The target was an Hsp20/alpha crystallin family protein from Actinomycetota.

Target sequence: MPRRDLYVDWSRTRYVTRRESGFSPNIDVYYCGEPQRAIVKVDLAGVKLSEVGIEVSGRHLAIIGERHVQETEGRVYQQVEIPSGQFRRVVEFQVEVDAEAASATYEDGILRIELPLRDPSETTRRVPIGRK

Starting antibody Fv, numbered sequentially along each chain: VH: EVQLVQSGAEVKKPGSSVKVSCKASGGSFNDYVFSWVRQAPGQGLEWMGGIIPLLGTTNYAQKFQGRVTITADESTSTAYMELSSLRSEDTAVYYCARRRFEILGDGVESWGQGTLVTVSS VL: NFMLTQPHSVSESPGKTVTISCTRSSGSIGRGSVYWYQQRPGSAPTTVIYRNTKRPSGVPDRFSGSIDSSSNSASLTISGLKTEDEADYYCQSRDSSRGLSVFGGGTKLTVL

Structure prediction before any mutation:
């Protein structure tokens, strides 16, 4: 059999170079009752939790980190659609949250951050209970 | 390992201003939270304020509100604290400190070496 | 706008236990997270307790932190005192949600 019958002709294959250009991960933000808390879900498949940074200030949450591409040498890509590189995402809540009581879990590539809401009786401002 | 290097000691006259720099090395500058704390001779620690560069948020102790300005410059990896209308009671060692984003981690800060500011006529 | 009050000094013998109090003047001690710092002369402070009760890596388990809502105070307890524990100790209340912080006045620990 001719050798070419079974091989891709690389001279005619369109290919791309993979580059780490950074990205903003998709998120969901919602509020729950009992107890009143904010939930942030972040689509971070392929990211090590130890490389994720989370910070809260007032009504803002910052999520930072990096998604690395393993071993790019010797590869010829046909398509490159999974974003990689540094990521940063900022979320603004409708109310202040309690960073000291925060928790996070990472399962199936989803980072889930749970932030209790600050008790409105501790301020003069009314907390919107807009589980609308 | 030393990660924060502050500017050198300064002698200032009452009524003037001082701007202390804090150059950070290691890590991405915007991945950190910066704080400024002072300590007068023989006295305790006094929190002045802080900045989260990624968010652009600053917070100041009420005592210093209106006299202190804390800024950050990512391009030079440097945080700054400026204190105006200096008085003799502002004589102190001024520390910068930084920590990583760690809502679920420890709160261990890295501290600069301190900057002595002496206010005398 | 609140203050944190600590005793000016405490002393105790090696091998014994000491407790340093940190009392909040207004508002609940639980509104902020309490941190404890050790400072030796000529050095920057180091964290010995974070978020009320937790120890950073490398801090001996004879250091412990607690909160008492009834007295509106936090406490640092050091058991099995060693001469190397002689230092100044500061409490700090952090309200990370509001980005605010207050230090206590400090406590000089002498190990006799």
């Amino acid at each position: 059999m001719p050798r070419r019958d079974l091989y891709v002709d690389w001279s005619r294959t369109r290919y791309v170079t993979r580059r780490e250009s950074g990205f903003s991960p998709n998120i969901d933000v919602y509020y729950c009752g009992e107890p009143q808390r904010a939930i942030v879900k972040v689509d971070l498949a392929g990211v090590k939790l130890s490389e994720v940074g989370i910070e809260v200030s007032g009504r803002h949450l910052a999520i930072i980190g990096e998604r690395h591409v393993q071993e790019t040498e010797g590869r010829v890509y046909q398509q490159v659609e999974i974003p990689s590189g540094q990521f940063r995402r900022v979320v603004e809540f409708q109310v202040e949250v309690d960073a000291e009581a925060a928790s996070a879990t990472y399962e199936d590539g989803i980072l889930r951050i749970e932030l209790p809401l600050r008790d409105p009786s501790e301020t003069t401002r009314r907390v919107p209970i807009g589980r609308k | 390992e030393v990660q924060l290097v502050q500017s050198g000691a300064e002698v200032k006259k009452p009524g003037s201003s001082v701007k202390v720099s804090c150059k950070a090395s290691g890590g991405s500058f915007n991945d950190y939270v910066f704080s400024w704390v002072r300590q007068a001779p023989g006295q305790g620690l006094e929190w002045m304020g802080g900045i989260i560069p990624l968010l652009g948020t600053t917070n100041y102790a009420q005592k210093f509100q209106g006299r202190v300005t804390i800024t950050a410059d990512e391009s030079t990896s440097t945080a700054y604290m400026e204190l105006s209308s200096l008085r003799s009671e502002d004589t102190a060692v001024y520390y910068c400190a930084r920590r990583r984003f760690e809502i679920l981690g420890d709160g261990v800060e890295s501290w600069g070496q301190g900057t002595l500011v002496t206010v005398s006529s | 706008n609140f203050m944190l009050t600590q005793p000016h000094s405490v002393s105790e013998s090696p091998g014994k236990t000491v407790t340093i109090s940190c009392t909040r003047s207004s508002g609940s001690i639980g509104r902020g997270s309490v941190y404890w710092y050790q400072q030796r002369p000529g050095s920057a402070p180091t964290t010995v307790i974070y978020r009320n009760t937790k120890r950073p890596s490398g801090v001996p388990d004879r250091f412990s932190g607690s909160i008492d809502s009834s007295s509106n105070s936090a406490s640092l307890t050091i058991s099995g005192l060693k001469t190397e524990d002689e230092a100044d100790y500061y409490c700090q209340s952090r309200d990370s949600s509001r980005g605010l912080s207050v230090f206590g006045g400090g406590t000089k620990l002498t190990v006799l």

All structures and binding effects described here were computed predictions, not experimental findings.

VH Ile103Val, applied to the starting design, yielded a binder predicted to be about equivalent. In CDR-H3, isoleucine had rested against target Ile54 and Val56 and formed a backbone hydrogen bond with Ile54. Valine kept only the Ile54 packing, while VL Arg31 gained a possibly compensating salt bridge to target Asp98. The starting design remained the template, the best design so far and the basis for the next candidate.

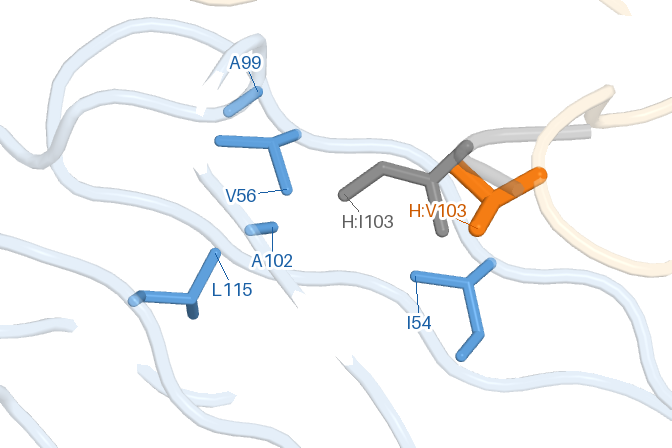
VH Ile103Val is shown with the old side chain gray, the new one orange, and target residues including Ile54 and Val56 blue. Throughout, dashed lines are the polar contacts of just the one model drawn; the description keeps to bonds found in a majority of the models.

For predicted binding, VH Phe101Lys was severely detrimental. The CDR-H3 phenylalanine had covered target strand residues Gly53, Ile54, Glu55, Ala62 and Ile64, whereas the lysine candidate could not be placed reliably. A charged, flexible chain probably suited this largely nonpolar patch poorly.

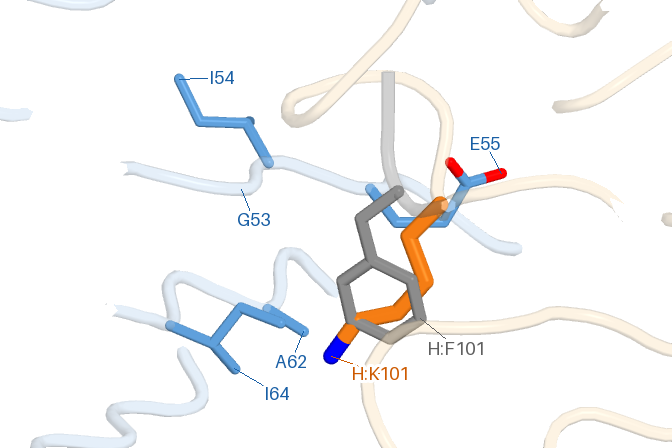
VH Phe101Lys is overlaid on the template's pose beside target Gly53, Ile54, Glu55, Ala62 and Ile64.

VL Ser97Gly made modelled binding essentially no different and was not kept. This CDR-L3 position retained its backbone hydrogen bond with target Gly58 but lost those to the backbone of target Val97 and Ala99. New packing between VL Arg98 and target Arg118 may have offset the loss.

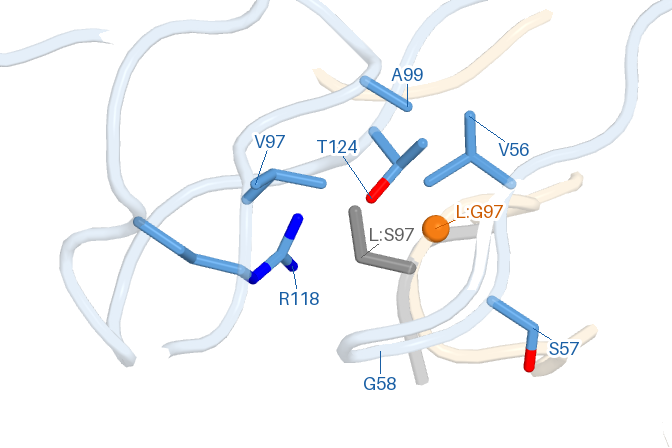
VL Ser97Gly is shown with target Gly58, Val97, Ala99 and Arg118.

VH Asn30Leu, compared with the template, was predicted to enhance affinity. The CDR-H1 asparagine had only grazed target Arg88, whereas leucine packed against it. Arginine has a hydrocarbon stem beneath its charged tip, which may favor a neighbor with more aliphatic surface than asparagine. This candidate became the template.

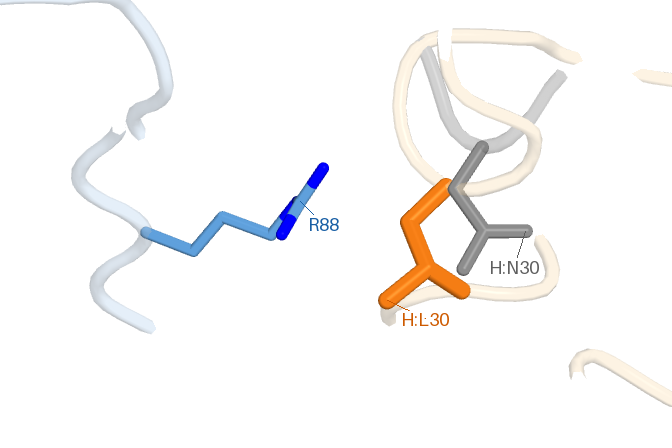
VH Asn30Leu is shown beside target Arg88.

With VH Asn59Ser, binding was expected to stay level, and the template was retained. The CDR-H2 asparagine had made marginal contact with target Ser57, and the shorter serine had no consistent partner, suggesting that little depended on this contact.

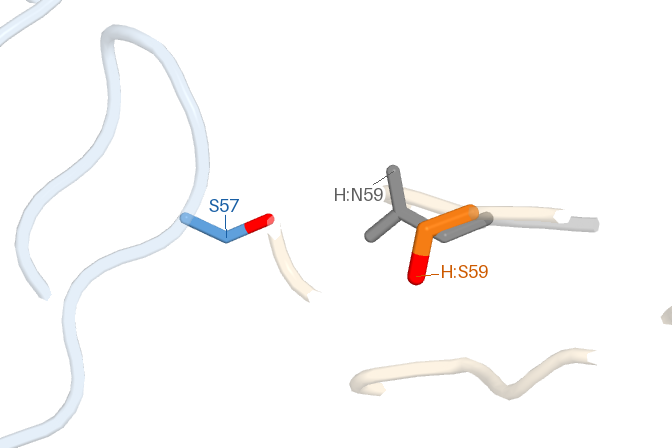
VH Asn59Ser is shown beside target Ser57.

VH Leu30Ala and VH Phe101His together yielded a far looser predicted binder. The template residues had packed against target Arg88 and the patch around target Ile54 and Ile64, respectively, but this candidate had no dependable pose. The smaller, more polar histidine ring was a plausible cause, given the lysine result, although neither substitution was tested alone.

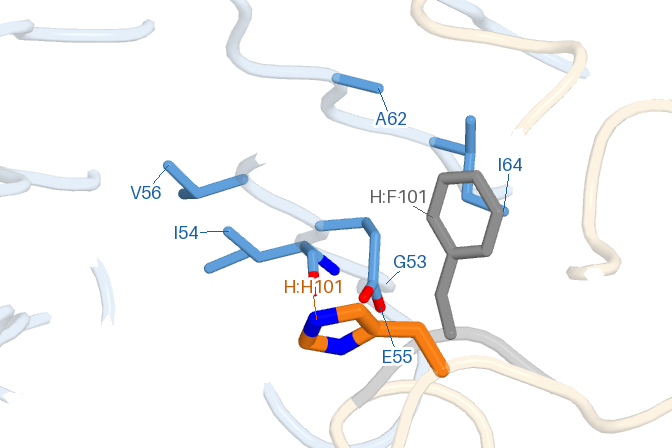
VH Phe101His is overlaid on the template's pose near target Ile54, Glu55, Ala62 and Ile64.

The pairing of VH Leu55Ile and VL Gly32Lys was beneficial for predicted binding. In CDR-H2, isoleucine lay against target His60, Ala62 and Val90, as leucine had. In CDR-L1, lysine packed against target Glu100, which glycine had scarcely reached. Either the altered branching or a positive charge near the glutamate could have helped, and both substitutions entered the template.

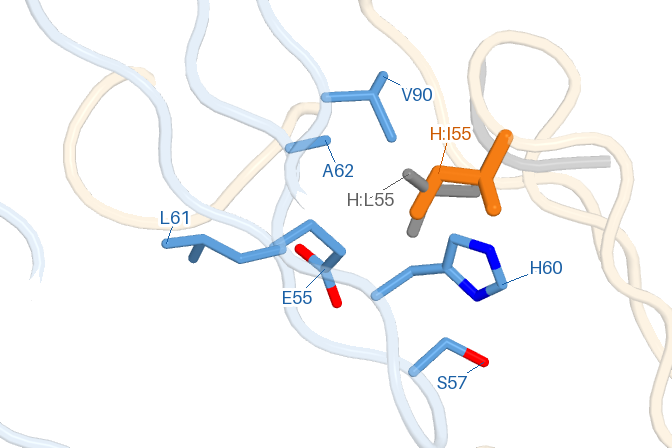
VH Leu55Ile is shown with target His60, Ala62 and Val90.

VH Ile103Gly made computed binding stronger. In this template the isoleucine sat against target loop residues Ser50 and Val52, rather than its original partners. Glycine only brushed them, and VL Lys32 lost its packing against target Glu100, so the contacts did not explain the gain. Glycine may have let CDR-H3 settle with less strain. The substitution was carried forward.

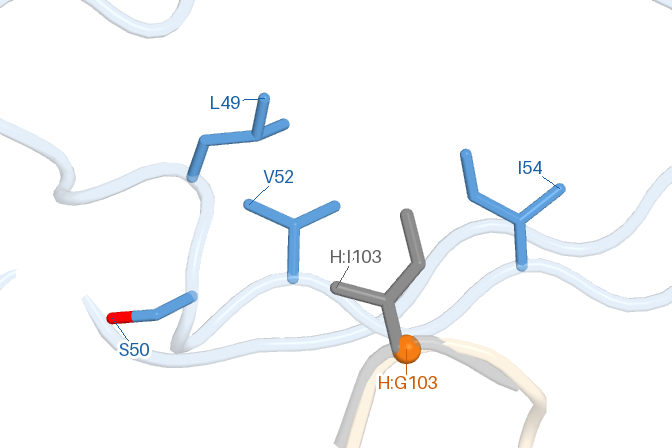
VH Ile103Gly is shown with target Leu49, Ser50, Val52 and Ile54.

VH Phe101Arg, compared with the new template, was predicted to reduce affinity sharply. Phenylalanine had still covered target Gly53 through Glu55, Ala62 and Ile64, while arginine gave no trustworthy binding arrangement. As with lysine, any attraction to target Glu55 apparently could not replace the ring's packing.

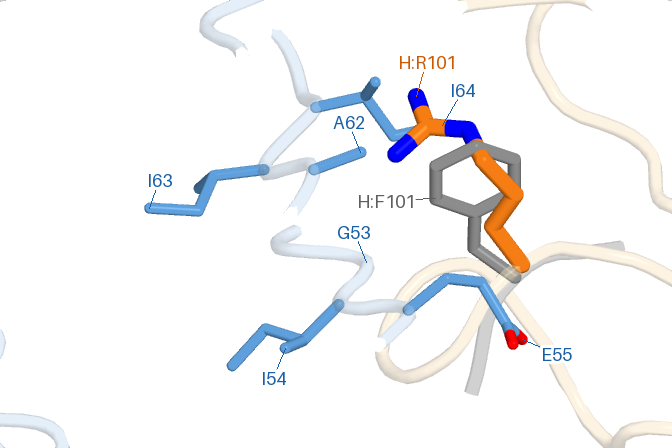
VH Phe101Arg is overlaid on the template's pose near target Gly53, Ile54, Glu55, Ala62 and Ile64.

With VL Arg98Gln, binding was expected to match that of the template, which stayed in place. The CDR-L3 arginine had been close to the similarly charged target Arg118, and glutamine made no lasting contact. Any repulsion relieved was probably small.

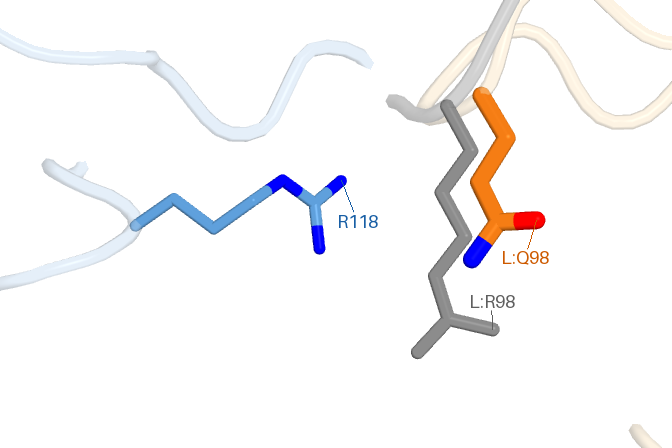
VL Arg98Gln is shown beside target Arg118.

VH Phe101Pro yielded a much looser binder in the predictions. Proline still met target Gly53, Glu55 and Ile64 but lost target Ile54 and Ala62, and new packing of VH Leu54 against target Ile64 did not rescue it. Its small ring probably covered too little of the patch, and its constrained backbone may also have distorted the loop.

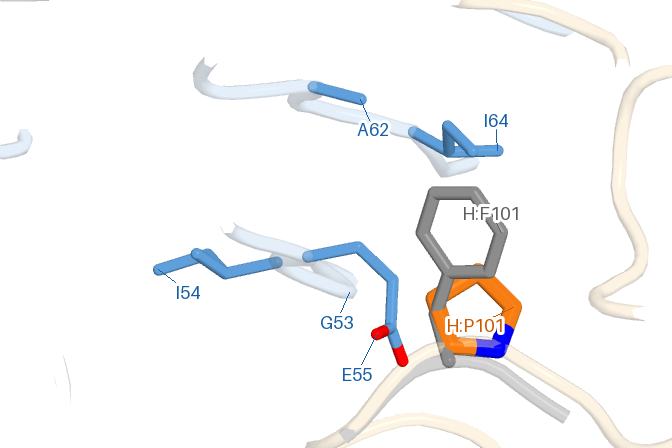
VH Phe101Pro is shown with target Gly53, Ile54, Glu55, Ala62 and Ile64.

For modelled binding, VH Glu102Leu was neutral and was not adopted. The backbone hydrogen bonds to target Ile54 and Glu55 persisted, and packing against Glu55 replaced a close approach of negative charges. Elsewhere, VH Ser28 lost its hydrogen bond to target Arg88. These changes may have cancelled, or this CDR-H3 position may have contributed mainly through its backbone.

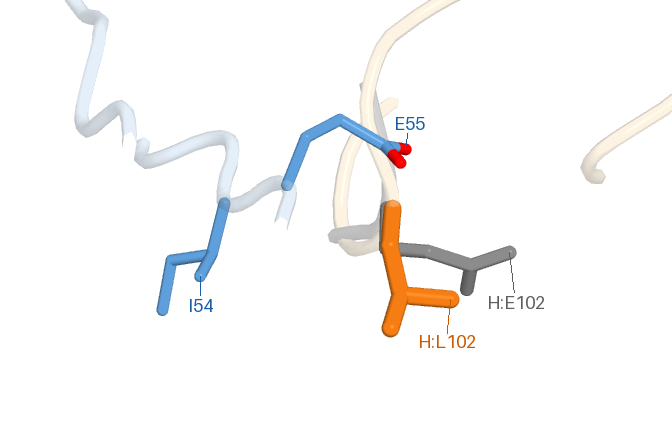
VH Glu102Leu is shown with target Ile54 and Glu55.

VH Leu30Gln with VL Arg98Trp made no appreciable difference to predicted binding, and neither was kept. Glutamine only skimmed target Arg88, where leucine had packed, while tryptophan removed the positive charge near target Arg118 without finding a stable partner. Glutamine, longer than the original asparagine, may have been an adequate substitute for leucine, but the pairing obscured the individual effects.

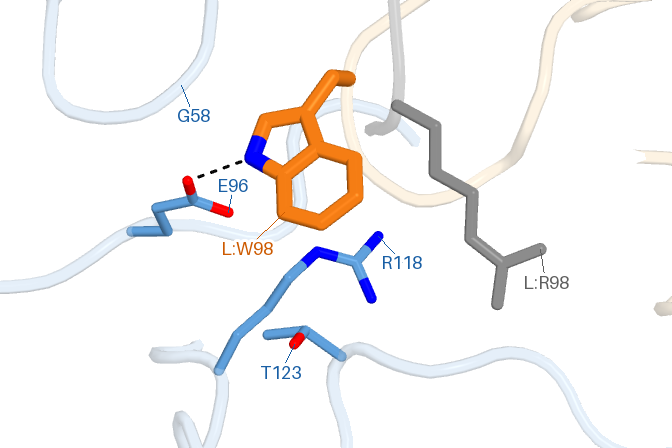
VL Arg98Trp is shown with target Gly58, Glu96, Arg118 and Thr123.

VL Thr53Lys plus VL Arg98Ser was predicted to preserve affinity, leaving the template unchanged. Neither threonine nor lysine at the CDR-L2 position engaged the target consistently. Serine removed the like charge beside target Arg118 but formed no persistent contact, suggesting that both positions were peripheral.

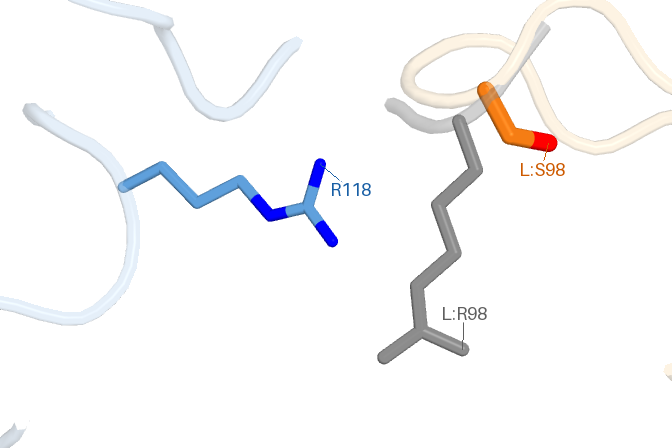
VL Arg98Ser is shown beside target Arg118.

Once VH Ile55Ser was introduced, binding was expected to remain about level. Isoleucine had contacted target His60 and Ala62 in this template, while serine contacted target His60 and Val90. A large hydrophobic side chain therefore seemed unnecessary here, although the template kept isoleucine.

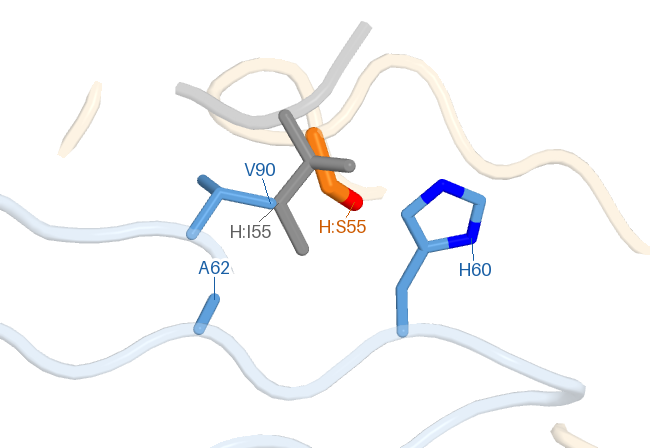
VH Ile55Ser is shown with target His60, Ala62 and Val90.

VL Asp95Ser yielded a binder modelled as comparable to the template and was not carried forward. This CDR-L3 aspartate, originally salt-bridged to target Arg118, lay near the negatively charged target Glu100 in the template. Serine touched that glutamate only lightly, while VL Arg24 gained a salt bridge to it and VL Lys32 packed against it again. The contacts did not explain the lack of improvement.

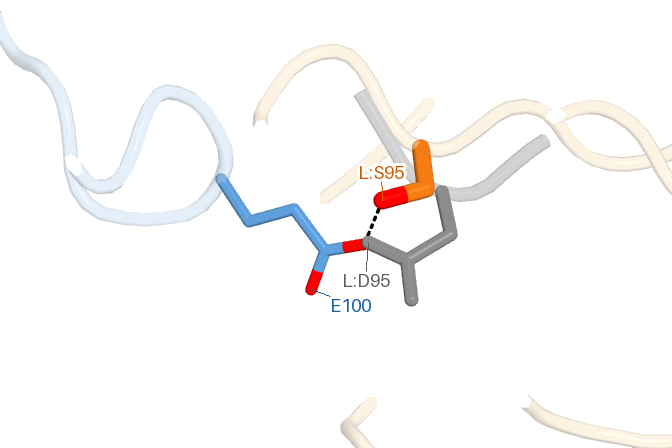
VL Asp95Ser is shown beside target Glu100.

For predicted binding, VL Arg98Ser alone was neutral, and the template stood. Slight contact with target Arg118 replaced the like-charge pairing, and VL Lys32 gained packing and a salt bridge with target Glu100. Better charge matching around these target loops again seemed to count for little, perhaps because water screened the charges.

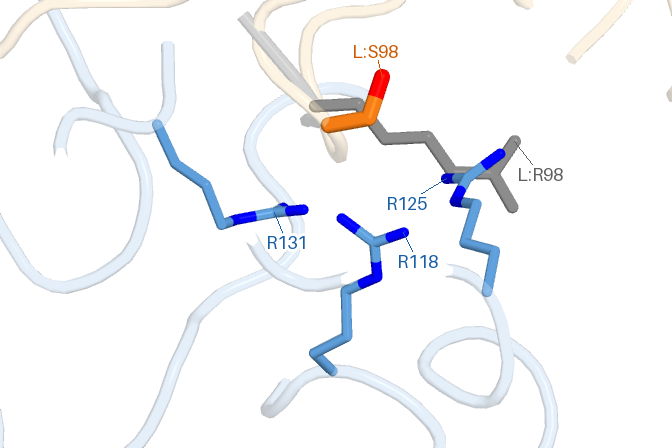
VL Arg98Ser is shown with target Arg118, Arg125 and Arg131.

The best design overall carried VH Asn30Leu, VH Leu55Ile, VH Ile103Gly and VL Gly32Lys. It was predicted to bind far better than the starting design, with a confidently modelled interface.

Final sequence: VH: EVQLVQSGAEVKKPGSSVKVSCKASGGSFLDYVFSWVRQAPGQGLEWMGGIIPLIGTTNYAQKFQGRVTITADESTSTAYMELSSLRSEDTAVYYCARRRFEGLGDGVESWGQGTLVTVSS VL: NFMLTQPHSVSESPGKTVTISCTRSSGSIGRKSVYWYQQRPGSAPTTVIYRNTKRPSGVPDRFSGSIDSSSNSASLTISGLKTEDEADYYCQSRDSSRGLSVFGGGTKLTVL

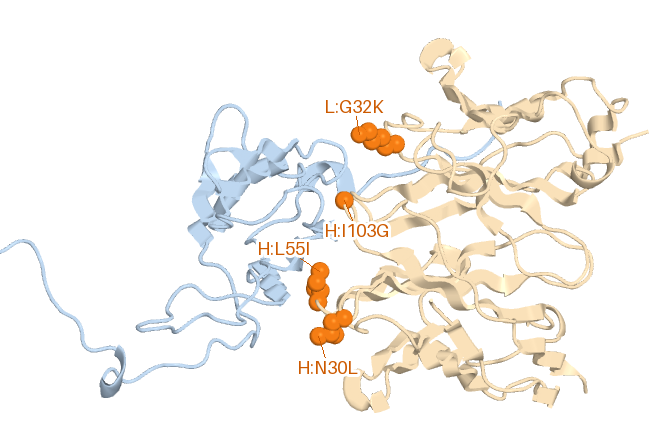
The whole final complex is shown with the target pale blue, the binder pale orange, and side chains that differ from the start as orange spheres.

The predictions favored, above all, phenylalanine at VH 101, covering target Gly53, Ile54, Glu55, Ala62 and Ile64. Beside it, they favored glycine at VH 103, with the backbone of VH 102 bonded to target Ile54 and VH Leu104 lying against target Glu51, Val52, Gly53 and Ile64. Target Arg88 was held by nonpolar packing from VH Leu30 and Leu54, a salt bridge from VH Asp31 and a hydrogen bond from VH Ser28, while VH Val33 and Arg99 engaged target Glu55. Of these partners of Arg88 and Glu55, only VH 30 was varied, and leucine was preferred to asparagine.

VH 55, 59 and 102 and VL 95, 97 and 98 tolerated the alternatives tried, and removing like charges near the target brought no clear predicted gain. VH Ile55 and VL Lys32 were supported only as a pair. The substitutions to avoid were at VH 101: lysine, arginine, proline and probably histidine.